# Substitutions in a minibinder against steroid delta-isomerase

The target is a bacterial steroid delta-isomerase, with the sequence: MTPAQIVRNWIDRFNASDIEGLAALYAPDAINHQVVTKPLKGRDEIKKLFEVEFGRAKMVCIPEKLHEAGDWAILEWRDPLGLQGCGFFEVKNDLIVFQRGYFDQLTFFRIQGIPVPEEYLKS

The starting minibinder, our first template, is: MSENERFREWVRRKIEEYERDGSASDLDLKSLKAIYERLSSMELPPEVLRRVRRTLRRDFGYR

The two are predicted to dock like this:
Amino acid sequence: MTPAQIVRNWIDRFNASDIEGLAALYAPDAINHQVVTKPLKGRDEIKKLFEVEFGRAKMVCIPEKLHEAGDWAILEWRDPLGLQGCGFFEVKNDLIVFQRGYFDQLTFFRIQGIPVPEEYLKS
Amino acid sequence: MSENERFREWVRRKIEEYERDGSASDLDLKSLKAIYERLSSMELPPEVLRRVRRTLRRDFGYR
């Protein structure tokens, strides 16, 4: 499968809230680095992240664009509340071995009801 | 009625309409339900409500 096909499966399983199926897309020692936090190392730690997120709210990933470059796929996405981001996925042997995520953390805090320091609201 | 409440009620009616006639994709219906859940759980800040309005206009025909 191409990296884009693996990420298509990732999107489908994410939108189905299929935590076991989602975790199965990762290599046992895969790294998922959402840049706003420390890297998560290993499939089990990555699965725990999804357990927390799906327990918090209905999670929807709306794909905007999916690019491919060698062993990598890049997903530009949004959610229904206007959160936007992108994910970088490196695929080896049909498994995600590395993922890096960037998203609008200010909008994320606002959606979650987390207070945002006033200086971050200035342009 | 607050903007949060107006959007919540509009979304509720749209969900019922889609469920009645079966016209929405699974992703569209899940998206509306996610919006409804968030509008129901808290009063969203104005910046988020503007983004919600954009989604409703772009994807669901909100005026």

The structures and binding effects described here may be plausible, but all are computed and none is measured.

## The binder's second and third helices

The first design makes Arg38Val in helix 2, where the arginine lies against target Leu81 and Ile111 and hydrogen-bonds to the Ile111 backbone. With this substitution, the binder is predicted to hold the target more loosely. Its position on the target becomes uncertain. Valine probably lacks the reach for those contacts, and its side chain cannot donate a hydrogen bond. The template stays.

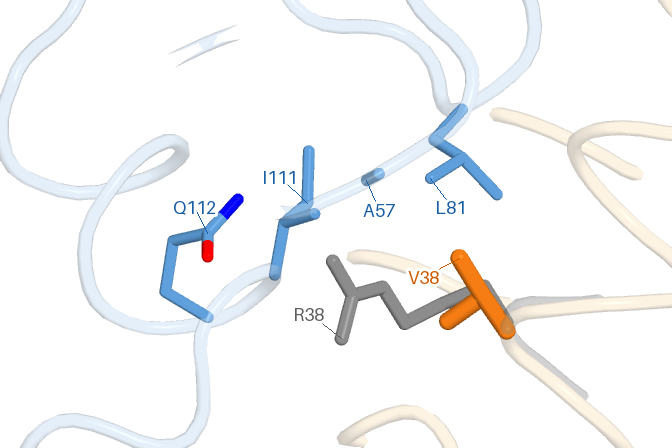
Arg38Val laid onto the template's pose near target Leu81 and Ile111, with the old side chain gray, the new one orange and target residues blue. Only one of the repeated predictions is pictured each time, with dashes for its possible hydrogen bonds; some don't hold up in repeat predictions, and the text doesn't count them.

Next comes Ser31Asp + Arg58Thr. Binder Ser31 rests on target Pro80, while binder Arg58, in helix 3, forms a salt bridge with target Glu64 and lies against the like-charged Arg78. Against the template, the pair likely loses heavily on binding. No reliable placement emerges. Threonine gives up the salt bridge and aspartate brings charge to a nonpolar contact, so either could be responsible.

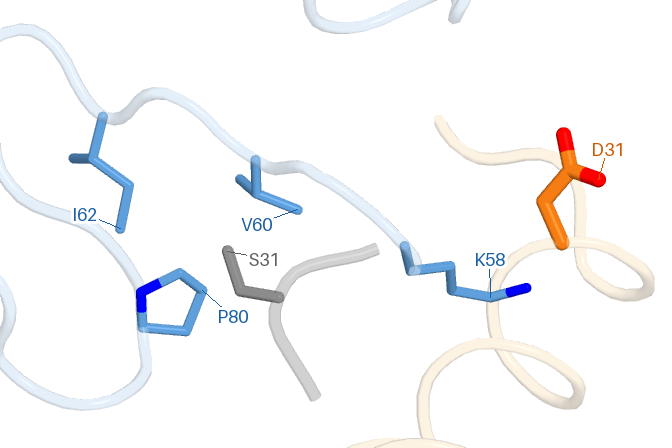
Ser31Asp laid onto the template's pose near target Val60, Ile62 and Pro80.

In Glu37Asp + Val52Tyr, the glutamate being replaced hydrogen-bonds to the backbone of target Lys58, and the valine touches target Leu81. The prediction classes this design as strongly affinity-reducing. The complex is too uncertain to read, but aspartate may fall short of the backbone, and tyrosine may overfill the space beside Leu81.

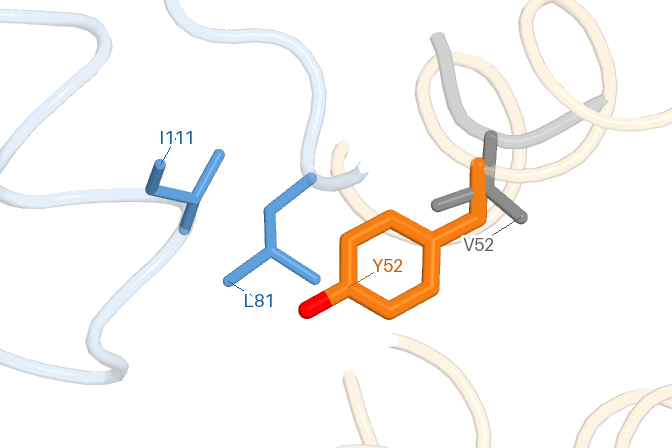
Val52Tyr beside target Leu81 and Ile111.

Met42Asn + Thr55Trp changes a loop methionine touching target Gly113 and a helix 3 threonine that sits on target Pro80 and hydrogen-bonds to its backbone. After these substitutions, the binder is expected to show a large loss in affinity. It finds no dependable binding position. Trading a small hydroxyl side chain for a bulky ring is a plausible cause, though the two changes are not separated.

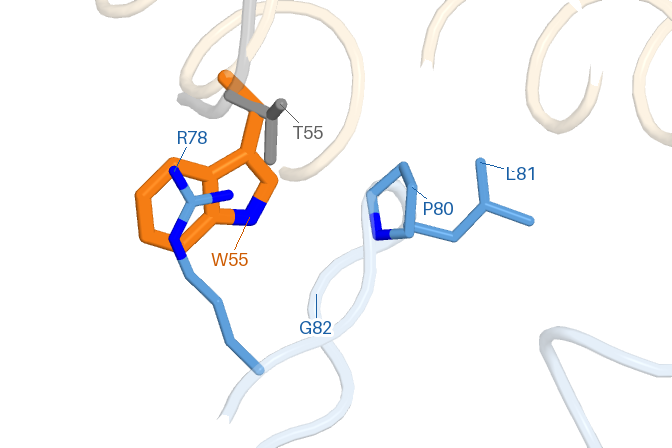
Thr55Trp near target Arg78, Pro80 and Leu81.

Arg58Leu + Asp59Glu alters neighboring salt bridges, from binder Arg58 to target Glu64 and from binder Asp59 to target Arg78. The computed result is much weaker binding, with no trustworthy geometry. Leucine cannot pair with Glu64, and glutamate, though still acidic, may put its charge out of register.

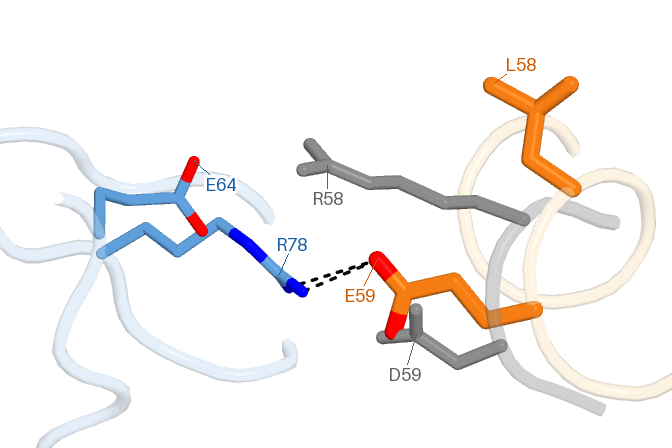
Arg58Leu + Asp59Glu opposite target Glu64 and Arg78.

Leu27Tyr + Glu37Asp replaces a leucine that only grazes target Asn15, Val60 and Cys61, and again shortens the glutamate bonded to the target Lys58 backbone. Once both are in place, the binder is predicted to bind far more loosely, and its placement is unresolved. Glu37Asp is common to two large losses, which casts suspicion on it without clearing either tyrosine.

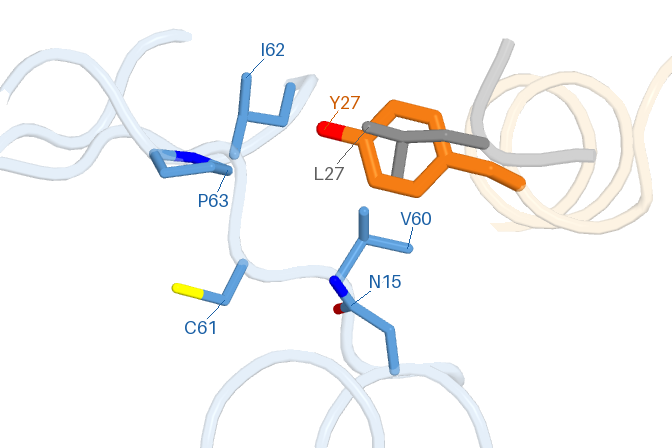
Leu27Tyr near target Asn15, Val60 and Cys61.

## Around the target helix bearing Arg110 and Ile111

Arg38Asp + Glu47Asp removes the arginine that reaches target Leu81 and Ile111 and shortens a helix 3 glutamate lying against target Arg110. Compared with the template, it likely loses by a wide margin. No clear complex forms in the model. Like valine, aspartate at 38 is short and cannot donate to the Ile111 backbone, and it also reverses the charge.

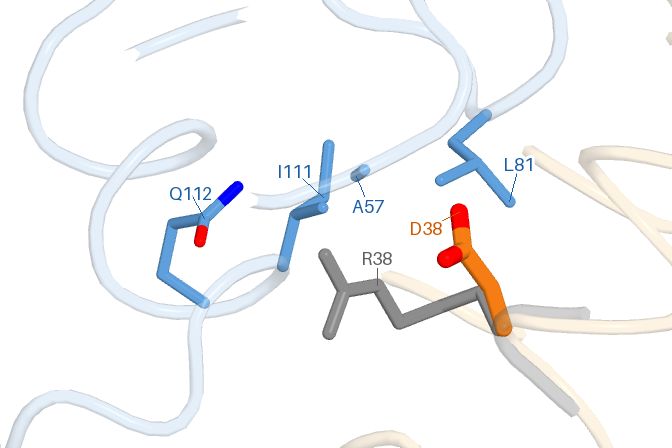
Arg38Asp laid onto the template's pose near target Leu81 and Ile111.

Glu37Pro + Val48Ser changes the hydrogen-bond partner of target Lys58 and a valine nestled against target Arg110 and Ile111. This design is classed as sharply lowering predicted affinity. Its docking is uncertain. Proline may disrupt helix 2, while serine offers less nonpolar surface to Ile111.

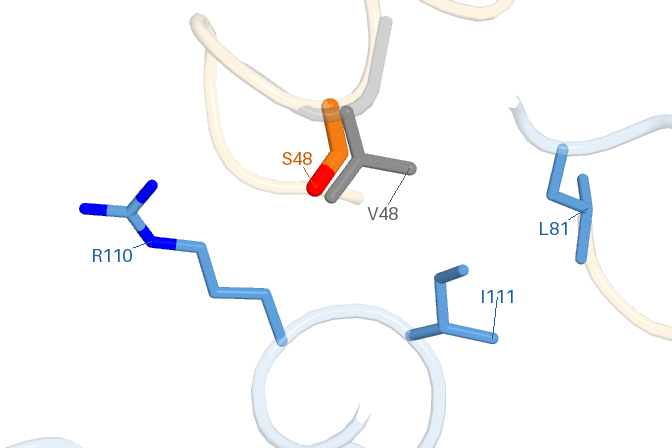
Val48Ser laid onto the template's pose near target Leu81, Arg110 and Ile111.

In Met42Arg + Arg51Lys, the outgoing methionine touches target Gly113. The outgoing arginine, in helix 3, contacts target Gly82 and Thr107, hydrogen-bonds to both, and forms a salt bridge with target Asp104. After the change, the binder shows a predicted gain in affinity, and this design becomes the template.

Binder Arg42 now hydrogen-bonds to the target Arg110 backbone. Binder Lys51 still rests on Gly82 and Thr107 but lacks the arginine's polar bonds. The new loop bond may compensate, or those bonds may have been worth little, since polar groups must shed water to pair up.

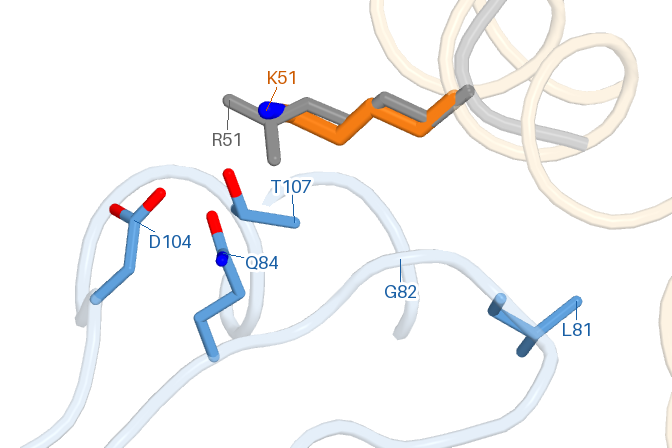
Arg51Lys near target Gly82, Asp104 and Thr107.

## The target loop at Pro80 and Leu81, and its neighbors

Ile35Met + Arg42Gln replaces a helix 2 isoleucine covering target Pro80 and Leu81, along with the arginine bonded to the target Arg110 backbone. Weaker binding is computed, so the template stays. Met35 keeps only Pro80, and Gln42 has no lasting contact. Binder Leu27, Lys30 and Lys33 also lose contacts, with target Asn15, Met59 and Lys58 respectively. The branched isoleucine may seat helix 2 better than flexible methionine does.

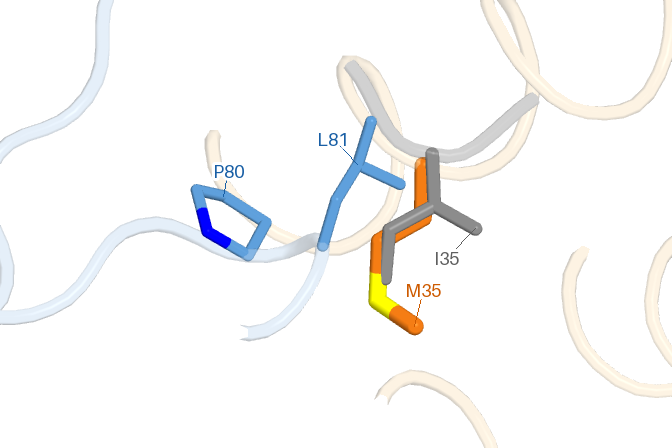
Ile35Met beside target Pro80 and Leu81.

Ser31Gln + Pro45Ala changes the serine on target Pro80 and a loop proline resting on target Arg110. With this pair adopted, the modelled binding is much looser. Gln31 nevertheless adds contact with target Ile62 and a hydrogen bond to target Arg78, and binder Ala34 settles onto Pro80. However, Ala45 hardly reaches Arg110, binder Leu27 leaves target Asn15, and binder Lys30 loses its bonds to target Ser17 and Met59. A longer residue at 31 may shift the helix, or the loop may need proline's rigidity.

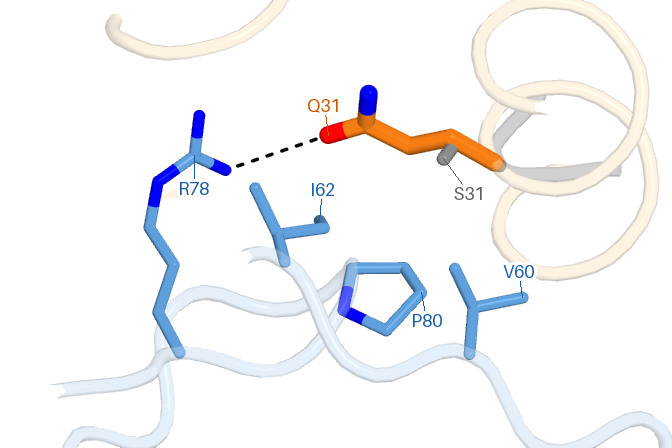
Ser31Gln near target Ile62, Arg78 and Pro80.

Ala34Val + Glu47Asp enlarges a helix 2 alanine that just brushes target Lys58, Val60 and Pro80, and shortens the glutamate now salt-bridged to target Arg110. Against the template, this design likely wins on binding, and both substitutions are carried forward. Val34 presses on Lys58 and Pro80, while Asp47 keeps the salt bridge. Filling a small gap with nonpolar atoms is the likelier explanation, though it is not tested alone. Asp47's tolerance here also points to Arg38Asp in their earlier joint loss.

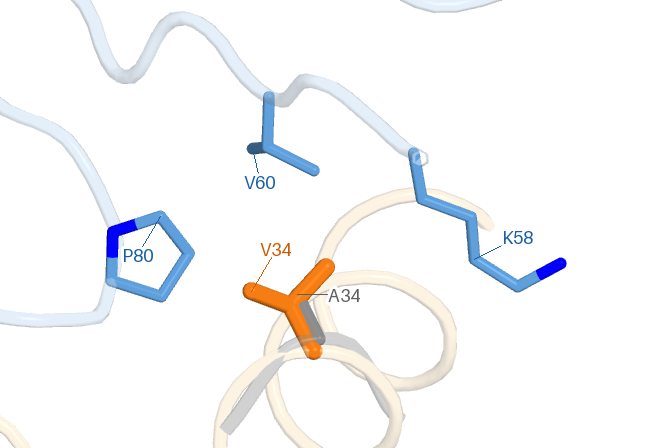
Ala34Val among target Lys58, Val60 and Pro80.

## The edges of the interface

Glu17Arg + Leu27Arg changes a helix 1 glutamate with no persistent target contact and the leucine now lying on target Asn15 and Val60. The prediction classes it as affinity-enhancing, making it the new template. Binder Arg17 stays clear of the target, and Arg27 rests on Val60. These contacts do not explain the gain, which could reflect overall charge or the binder's own fold.

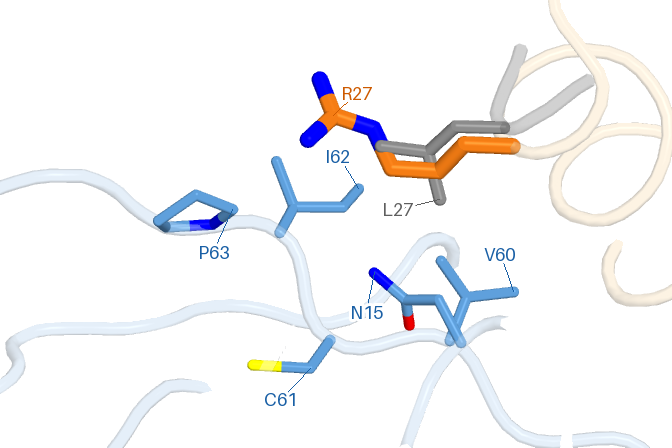
Leu27Arg near target Asn15 and Val60.

Leu44Asn + Asp47Tyr replaces a loop leucine that skims target Ile111 and the aspartate paired with target Arg110. After these substitutions, a large drop in affinity is expected. Asn44 makes no stable contact, and Tyr47 lies against Arg110 and hydrogen-bonds to its backbone. The salt bridge is gone, binder Pro45 leaves Arg110, and binder Val48 leaves both Arg110 and Ile111. The ring may wedge this edge open, or asparagine may reshape the loop.

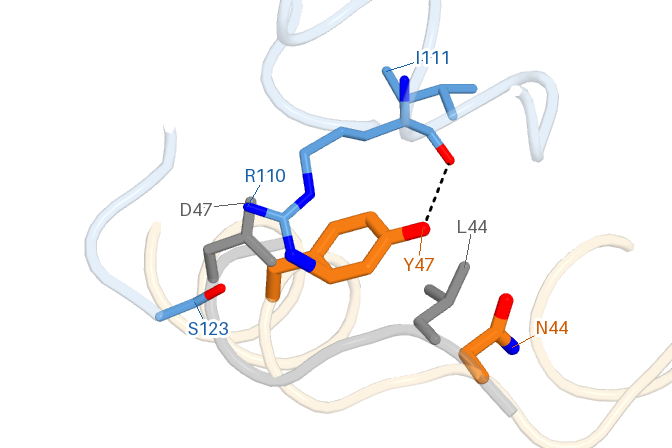
Leu44Asn + Asp47Tyr near target Arg110 and Ile111.

Val34Pro + Val48Ile changes two valines, the first now touching target Lys58, Pro80 and Leu81, the second target Arg110 and Ile111. Binding is computed to be far weaker, and the binder cannot be placed reliably. Proline lacks the backbone NH a helix needs, making it the stronger suspect, although isoleucine could also crowd its site.

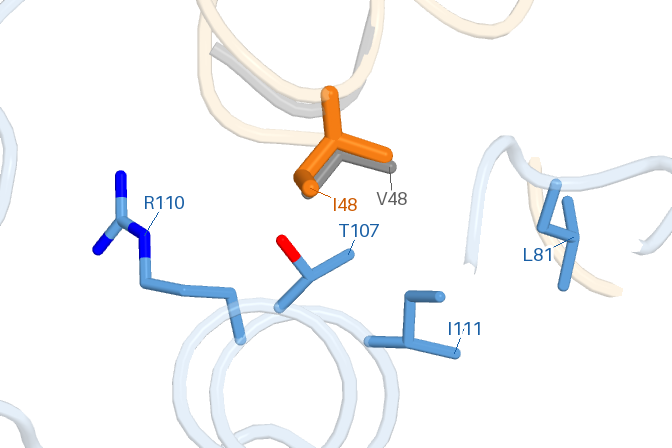
Val48Ile near target Leu81, Arg110 and Ile111.

Arg42Ser acts alone on the loop arginine, which in the current template has only glancing contact with target Ile111, Gln112 and Gly113. Once serine is adopted, the binder is predicted to bind more tightly, and this design becomes the template. Ser42 has no consistent target contact, but binder Glu37 now leans on target Lys58. Removing a long, underused side chain may let helix 2 settle. The earlier hydrogen bond from position 42 appears dispensable.

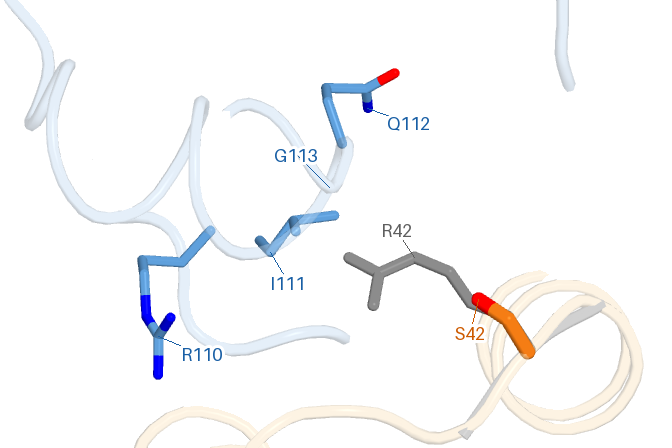
Arg42Ser near target Arg110, Ile111, Gln112 and Gly113.

## Helix 2 along target Lys58 to Val60

In Lys30Trp + Glu37Ile, the original lysine lies on target Val60 and hydrogen-bonds to target Ser17 and the backbones of Asn15 and Met59. The glutamate rests against target Lys58 and forms a salt bridge with it. Against the template, the pair likely loses badly on binding. Trp30 touches only Lys58, Ile37 has no sustained contact, and binder Lys33 slips off Lys58. Hydrophobic bulk seems a poor replacement for these polar bonds.

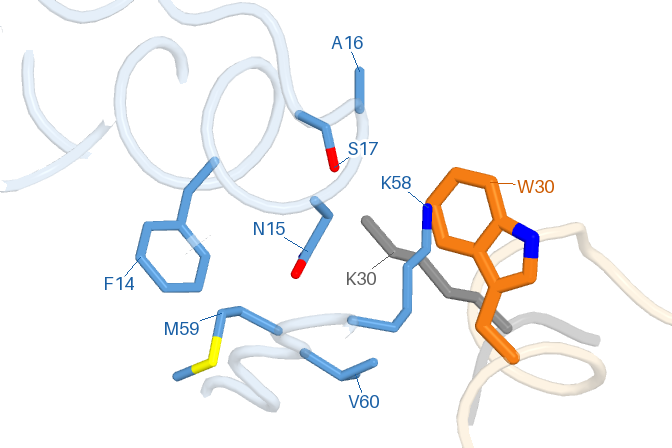
Lys30Trp near target Asn15, Ser17, Lys58, Met59 and Val60.

Lys33Glu reverses the charge of a binder lysine lying against target Lys58. It is classed as roughly neutral for predicted affinity, and the template is kept. Glu33 scarcely meets Lys58, and binder Glu37 no longer rests against that lysine. Any electrostatic benefit may be offset by the lost packing.

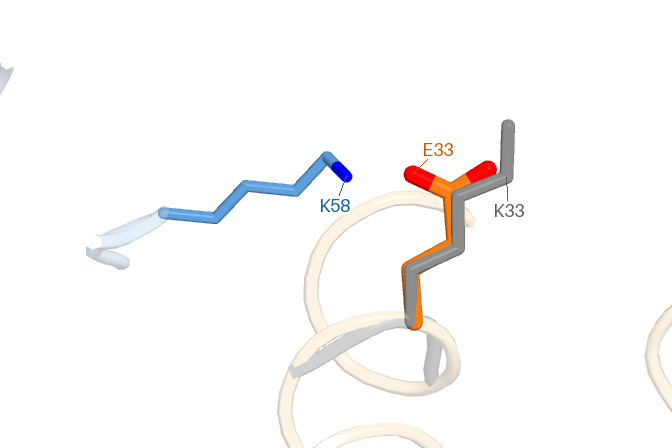
Lys33Glu beside target Lys58.

## What this target wants from a binder

The best design carries Glu17Arg + Leu27Arg + Ala34Val + Met42Ser + Glu47Asp + Arg51Lys. It is predicted to bind far better than the starting design, with a confidently modelled interface.

Its sequence is: MSENERFREWVRRKIERYERDGSASDRDLKSLKVIYERLSSSELPPDVLRKVRRTLRRDFGYR

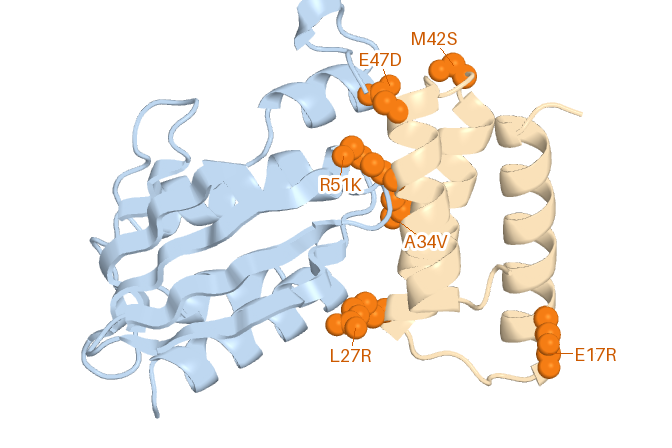
The final complex, with the target pale blue, the binder pale orange and side chains that differ from the start as orange spheres.

The predictions favor compact binder side chains around target Pro80 and Leu81: Ser31, Val34, Ile35, Val52 and Thr55, the last also bonding to the Pro80 backbone. Binder Pro45 and Val48 extend this packing to target Arg110 and Ile111, and Lys51 covers target Gly82 and Thr107.

Around that center, they favor polar groups of the right length and charge. Binder Lys30 donates hydrogen bonds to target Asn15, Ser17 and Met59, and binder Arg38 reaches the target Ile111 backbone. Salt bridges join binder Glu37 to target Lys58, Asp47 to target Arg110, Arg58 to target Glu64, and Asp59 to target Arg78. The periphery appears more accommodating, accepting arginine at binder positions 17 and 27, glutamate at 33 and serine at 42.

The predictions disfavor shortening Arg38, removing the charged partners, and introducing helix prolines or large aromatic rings at the interface positions tried. Most of this evidence comes from paired substitutions, so individual blame remains an inference, and a new contact is best judged alongside the neighboring ones it displaces.